# Fitting a helical minibinder to a cyclic nucleotide-binding protein

A surface that mixes leucines and methionines with acidic and basic groups poses a chemical problem: a binder has to cover the nonpolar atoms without cutting the charges off from water or a partner. The mostly helical site considered here, on a cyclic nucleotide-binding protein from Pseudomonadota, is such a surface.

Target sequence, possibly one domain of the protein: MSERFDFTKMFRGDEEVRALKAGDVLFREGDPGDLMYVVKSGDMEIMVRNHVLEQAGPGCIVGELALVDNSPRSATVTAVTDCEVIPIDRRGFTFMIQNTPFFALHVMGVLADRLRGMNVRPLAD

Starting 92-residue minibinder: SEEEKEEKKKKIKALELGLEVLKLLPEGIRKAVEKVFKRILKKPGLTKEEIREYFEKEAENIEDPEERKKYLKFVKFDKFIEFIYVLYQLYQ

Predicted starting complex, target first:
Amino acid sequence: MSERFDFTKMFRGDEEVRALKAGDVLFREGDPGDLMYVVKSGDMEIMVRNHVLEQAGPGCIVGELALVDNSPRSATVTAVTDCEVIPIDRRGFTFMIQNTPFFALHVMGVLADRLRGMNVRPLAD
Amino acid sequence: SEEEKEEKKKKIKALELGLEVLKLLPEGIRKAVEKVFKRILKKPGLTKEEIREYFEKEAENIEDPEERKKYLKFVKFDKFIEFIYVLYQLYQ
């Protein structure tokens, strides 16, 4: 059994939910952002500069990196189907890191990948 | 040069960001992780495996068996060690 952590398990079902219709854009690459989102239902698509396509379904997280470093959104996230998402502010983000080891590891992995991209440079010719 | 100054500035920001993530770690793990991280930053030329050994050995200083077990489980994750090693390389 493949274990992709389902972050909806951190909620009891009474949390604030934001509904999106198929085709709605949750946020765009370059936007400012101060929320991340857990996908409660539906499927979303993650796009970066015309190439990288990834899907985010129920239990997945999108938008978390903007909370780590206050950077603009690094991707465009669009609803493929009708979706419900749970918006999480900085307080909730901190709570998840402190109480969910898999979320902390997820953030570390994403950040490490980003930092490796900053370290890639051409050798001096 | 201006390019070297910009690169150094980016590295300092990246290190500060990584340190902020470490500060958010679960309380039972955070003190030990920060302690070891500060220690390895003072030691040039460490390999990823040597860094892993530093983190694993710190478990010996954790008296509560449940906290020790939780700490060891966390620092043994490859994602954790990879993150630490990237920060270490930036500092060097």
């Amino acid at each position: 059994m493949s274990e992709r952590f389902d972050f909806t398990k951190m909620f009891r079902g009474d949390e604030e939910v934001r509904a999106l219709k198929a085709g709605d854009v949750l946020f765009r690459e370059g936007d400012p952002g101060d929320l991340m989102y857990v996908v409660k239902s539906g499927d979303m698509e993650i796009m970066v500069r015309n190439h990288v396509l990834e899907q985010a379904g129920p239990g997945c997280i999108v938008g978390e990196l903007a909370l780590v470093d206050n950077s603009p959104r690094s991707a465009t996230v669009t609803a493929v189907t009708d979706c419900e998402v749970i918006p999480i502010d900085r307080r909730g983000f901190t709570f998840m890191i402190q109480n969910t080891p898999f979320f902390a590891l997820h953030v570390m992995g994403v950040l490490a990948d980003r930092l490796r991209g900053m370290n890639v440079r051409p050798l001096a010719d | 040069s201006e390019e070297e100054k910009e690169e150094k500035k980016k590295k300092i920001k990246a290190l500060e960001l990584g340190l902020e993530v470490l500060k958010l770690l679960p309380e039972g793990i955070r003190k030990a992780v920060e302690k070891v991280f500060k220690r390895i930053l003072k030691k040039p030329g460490l390999t990823k495996e040597e860094i892993r050994e530093y983190f694993e050995k710190e478990a010996e200083n954790i008296e509560d068996p449940e906290e020790r077990k939780k700490y060891l489980k966390f620092v043994k994750f490859d994602k954790f060690i990879e993150f630490i090693y990237v920060l270490y390389q930036l500092y060097q």

Nothing was measured in a lab: all structures were predicted, and each effect was judged from the computed interface. Each mutant was made from the best design so far, called the reference, and compared with it. Residues belong to the binder unless marked as the target's.

## 1. L17K+L24V+F74Y

L17 lay against target V68, D69 and L111, L24 against target I97, and F74 against target L105 and M108. The mutant ranked lower. It could not be placed reliably on the target; putting lysine among largely nonpolar neighbours is one possible cause, though the edits were not separated.

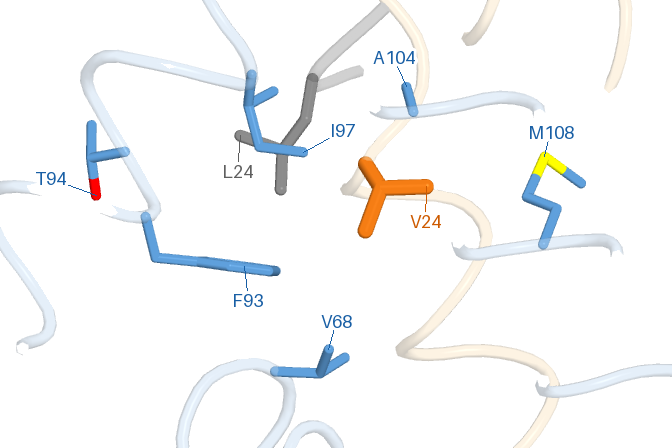
L24V near target F93, T94 and I97, with the old side chain gray, the new one orange and target residues blue. These views use one predicted model apiece and draw its polar contacts as dashes; the text counts only contacts that most of the models share.

## 2. K11Y+L17V+P26I

K11 grazed target N119, L17 covered target V68, D69 and L111, and the loop residue P26 met target Q98. The modelled interaction got weaker, and no dependable binding arrangement emerged. Valine's shorter reach or the loss of proline's backbone constraint may have contributed.

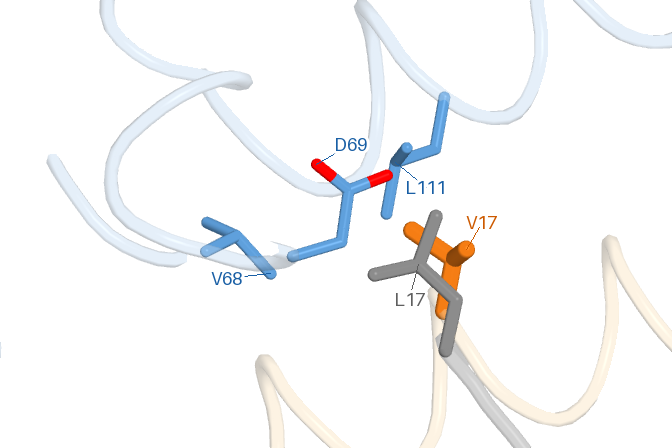
L17V beside target V68, D69 and L111.

## 3. V21K

V21, in helix 1, rested on target M108 and L111. This single edit was expected to reduce affinity. The resulting complex was too uncertain to interpret, but burying a charge against two nonpolar side chains was probably costly.

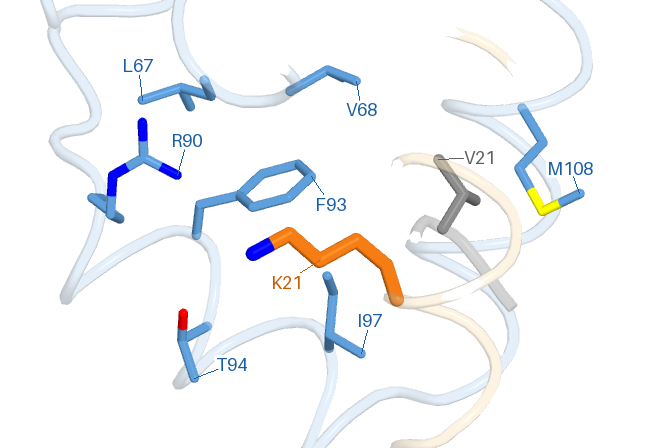
V21K with target V68, F93, I97 and M108.

## 4. A14D+V21M+V86Y

A14 touched target M118, V21 met target M108 and L111, and V86 in helix 5 met target L115 and R116. The combination ranked lower. Its placement was unresolved, leaving both the new charge and the added bulk as suspects.

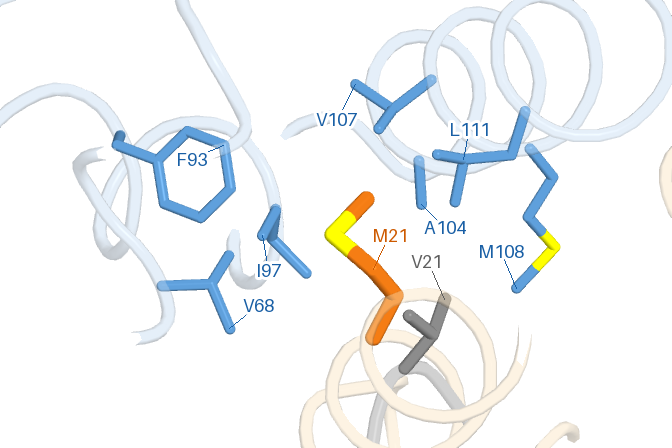
V21M among target F93, V107, M108 and L111.

## 5. A14L

A14 offered only a methyl group to target M118. With leucine there, the modelled interaction got stronger. L14 reached target R114 and L115 as well as M118, and K11 also settled against that methionine. The larger side chain probably buried nonpolar surface that alanine had left open. This mutant became the reference.

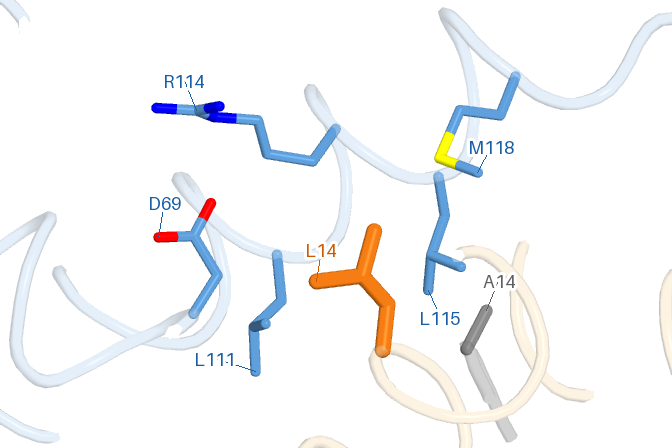
A14L facing target R114, L115 and M118.

## 6. K10L+G18A+Q89E

K10 leaned on target M118, G18 brushed target L111, and Q89 had no consistent partner. Together, the edits were expected to enhance affinity greatly.

L10 spanned target L65 and M118, A18 lightly touched target L111 and L115, and E89 still lacked a partner. K11 gained a hydrogen bond to target N119, while K13 met target L65 and hydrogen-bonded to target S71; L14 lost contact with target R114. Leucine may have extended the nonpolar face while alanine steadied helix 1, but no edit can be credited alone. All three joined A14L in the new reference.

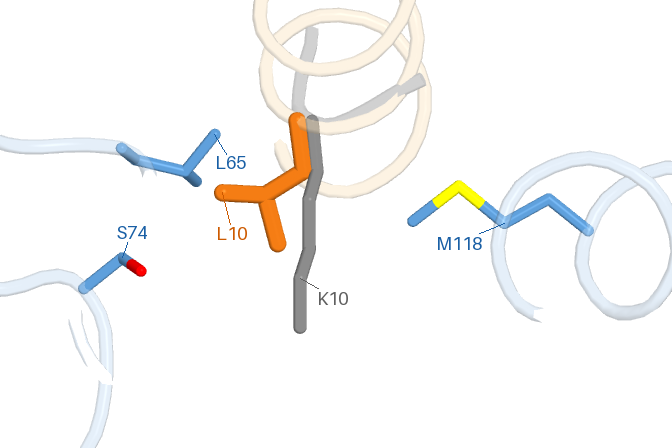
K10L near target L65, S74 and M118, with the old binder laid onto the new pose.

## 7. L24F+F74L+F83L

In the reference, L24 contacted target F93, T94 and I97; F74 covered target A104, L105 and M108; and F83 met target M108 and L111. This mutant ranked far lower, with no trustworthy docking geometry. Removing two rings around target M108, or crowding position 24, could have spoiled the fit.

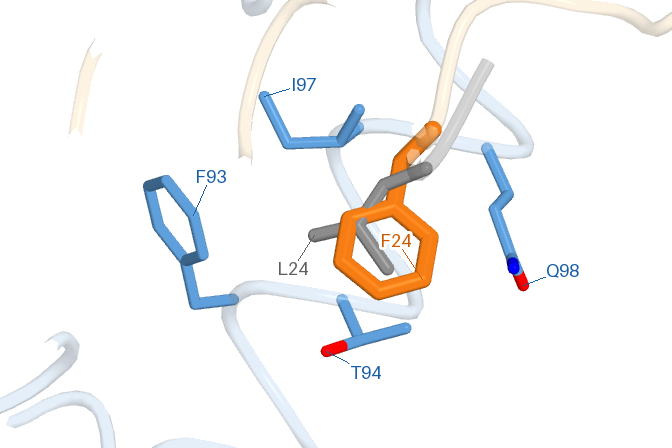
L24F beside target F93, T94, I97 and Q98.

## 8. E6V+L14K+L17I

E6 skimmed target R49, L14 sat among target L65, L115 and M118, and L17 touched target E64, V68, F93 and L111. The modelled interaction became much weaker.

V6 stayed peripheral, I17 exchanged target F93 for L65, and K13 lost its hydrogen bond to target S71. K14 formed a salt bridge with target E64 but also approached the positive target R114. Repulsion and the cost of burying lysine may have outweighed the bridge, although the other edits could share the blame.

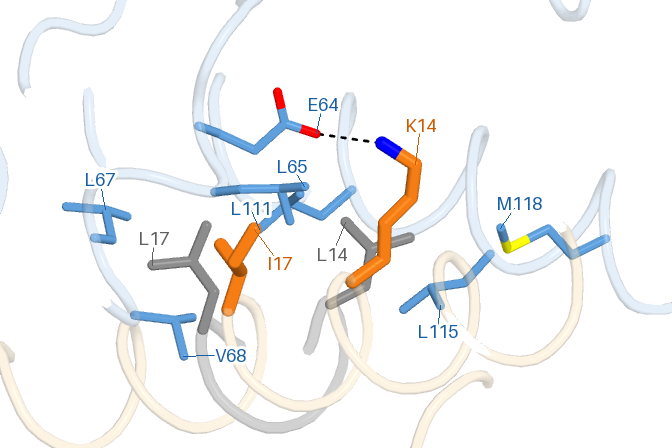
L17I and L14K with target E64, L65, V68, L115 and M118.

## 9. E6D+K79R+F83R

E6 lay at the edge of target R49; in helix 5, K79 met target L105, and F83 met target M108 and L111. These edits were expected to reduce affinity sharply.

The binder shifted, and K11 lost target M118 and N119. D6 and R79 made only glancing contacts. R83 hydrogen-bonded to the backbone of target L105 and kept target M108, but left L111. A charged group was plausibly a poor substitute for the ring, though its effect was not isolated.

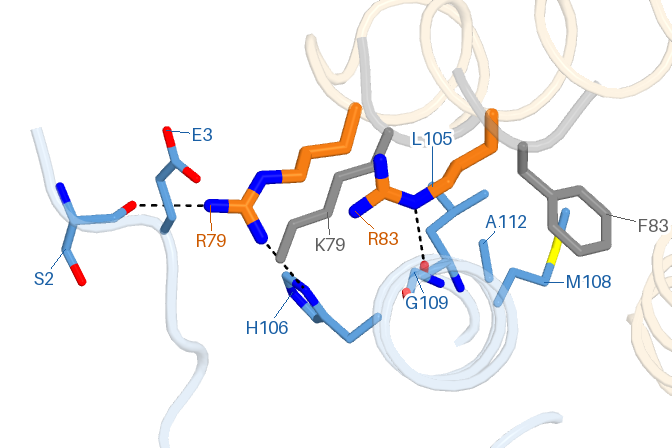
F83R and K79R near target E3, L105, H106 and M108.

## 10. F74I

The ring of F74, in helix 4, lay across target A104, L105 and M108. Isoleucine left the ranking about the same, and the reference was kept. I74 touched target P101 and L105, suggesting that a different nonpolar shape could find comparable packing here.

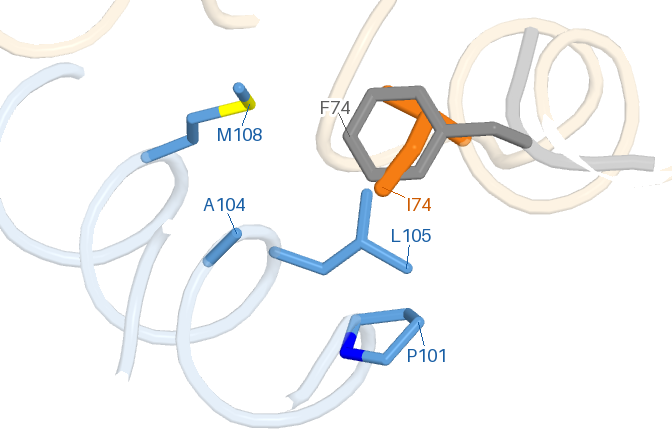
F74I with target P101, A104, L105 and M108.

## 11. L22V

L22 only just reached target M108. The modelled interaction was essentially unchanged, so the edit was not kept. V22 had no steady partner and P26 slipped off target Q98, implying that neither lost contact contributed much.

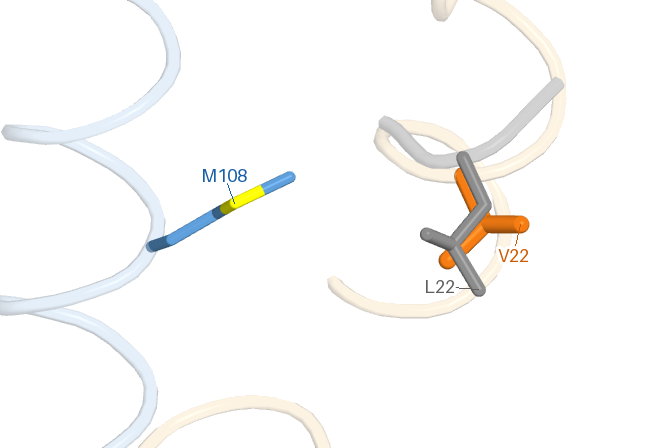
L22V near target M108.

## 12. L22M+L24P+F80M

L22 grazed target M108, F80 pressed against it, and L24 met target F93, T94 and I97. The mutant ranked much lower and could not be positioned with confidence. Proline lacks the backbone hydrogen that helices use for bonding and may have distorted helix 1; losing the F80 ring could also have mattered.

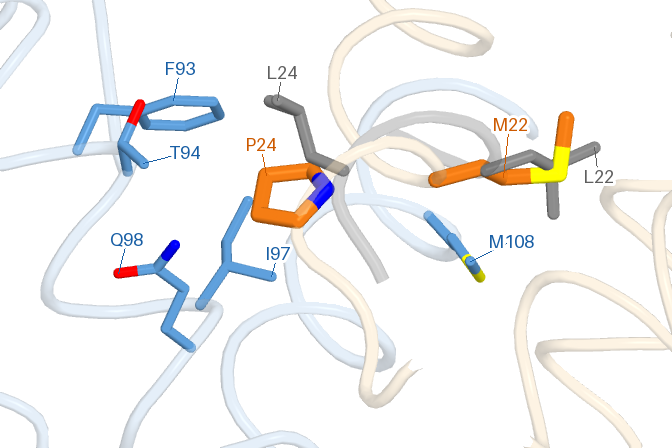
L24P and L22M with target F93, T94, I97 and M108.

## 13. L14V+L17Y+L24F

These leucines lined helix 1, with L14 on target L65, L115 and M118, L17 around target V68 and L111, and L24 around target I97. Replacing them was expected to reduce affinity substantially. No reliable contacts could be read, but the result suggests that shape mattered as well as hydrophobicity.

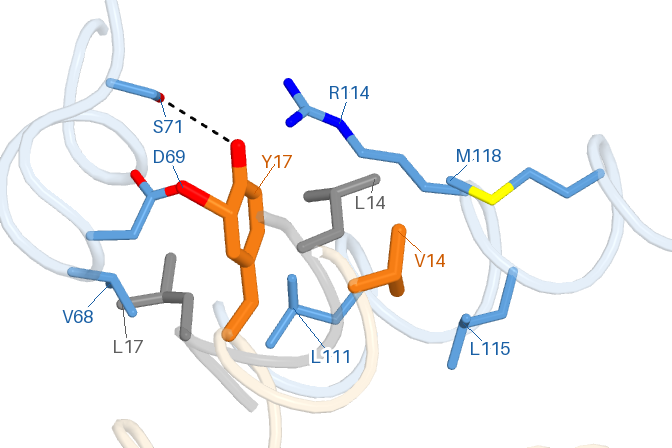
L17Y and L14V near target V68, L111, L115 and M118.

## 14. E16R

E16 rested on target V68. Reversing its charge made little difference to the ranking, and the reference stood. R16 kept that contact and added a salt bridge with target D69, whose benefit may have been offset by competition from water.

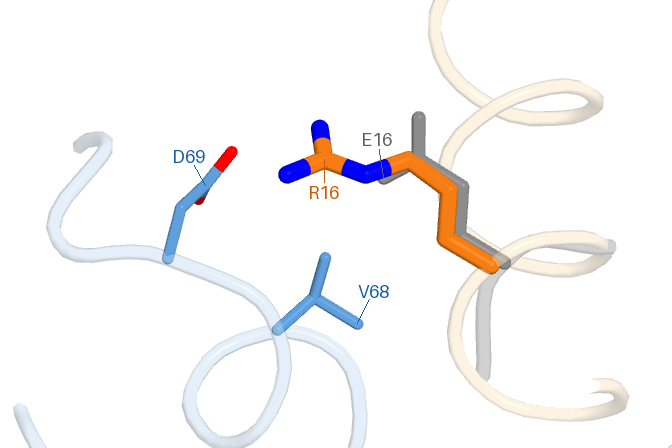
E16R beside target V68 and D69.

## 15. K13H

K13 lay along target L65, formed a salt bridge with target D69 and hydrogen-bonded to target S71. Histidine made the modelled interaction far weaker. Of those contacts, H13 kept only the hydrogen bond, and K11 lost its bond to target N119. Shorter and mostly neutral, histidine probably could not replace lysine's combination of reach and charge.

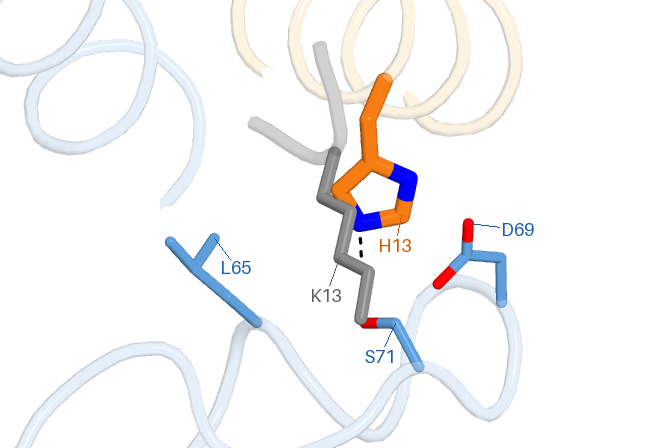
K13H with target L65, D69 and S71.

## 16. L14S

L14 nestled against target L65, L115 and M118. The serine mutant ranked lower. S14 merely brushed target L65, L111 and L115, and K11 lost its hydrogen bond to target N119. Like the original alanine, serine seemed too small to fill this space.

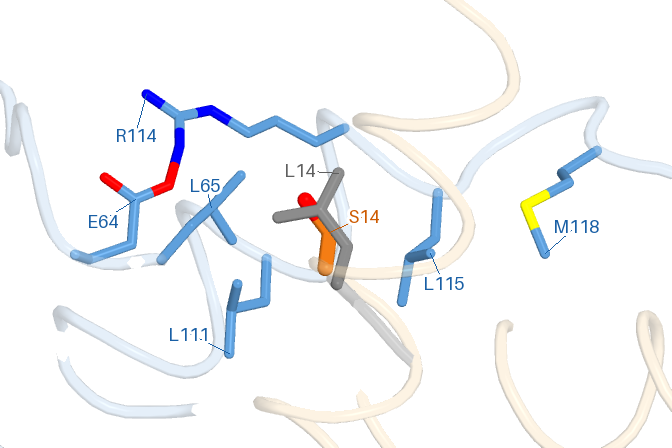
L14S among target L65, L111, L115 and M118.

## The resulting design and what the target favors

The best design was mutant 6, carrying K10L+A14L+G18A+Q89E. It ranked far higher than the start, and its interface was confidently predicted.

Final sequence: SEEEKEEKKLKIKLLELALEVLKLLPEGIRKAVEKVFKRILKKPGLTKEEIREYFEKEAENIEDPEERKKYLKFVKFDKFIEFIYVLYELYQ

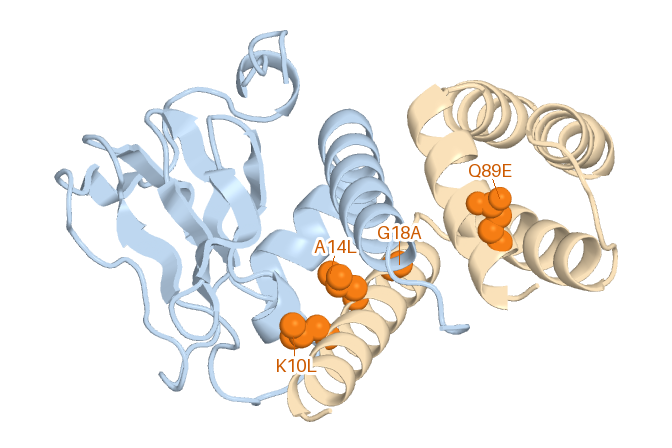
The final complex, with the target pale blue, the binder pale orange and side chains changed from the start as orange spheres.

The predictions favored a nonpolar stripe along helix 1: L10 and L14 by target L65 and M118, L17 by target V68 and L111, and V21 and L24 by target F93. The evidence was clearest at position 14, where leucine outranked both alanine and serine. F74, F77, F80 and F83 covered the patch around target L105 and M108, with isoleucine tolerated at 74, while V86 and L90 met target L115.

Among the polar contacts, the predictions favored a long, positive side chain at 13, reaching target D69 and S71. The final model also paired E7 with target R121, K11 with target N119, and E82 with target R116, though none was tested alone. Positions 16 and 22 tolerated the single edits tried.

The predictions argued against lysine at 21, histidine at 13 and small residues at 14. Less directly, the combined edits warned against charging or extensively reshaping the nonpolar face, even when a new salt bridge or hydrogen bond appeared.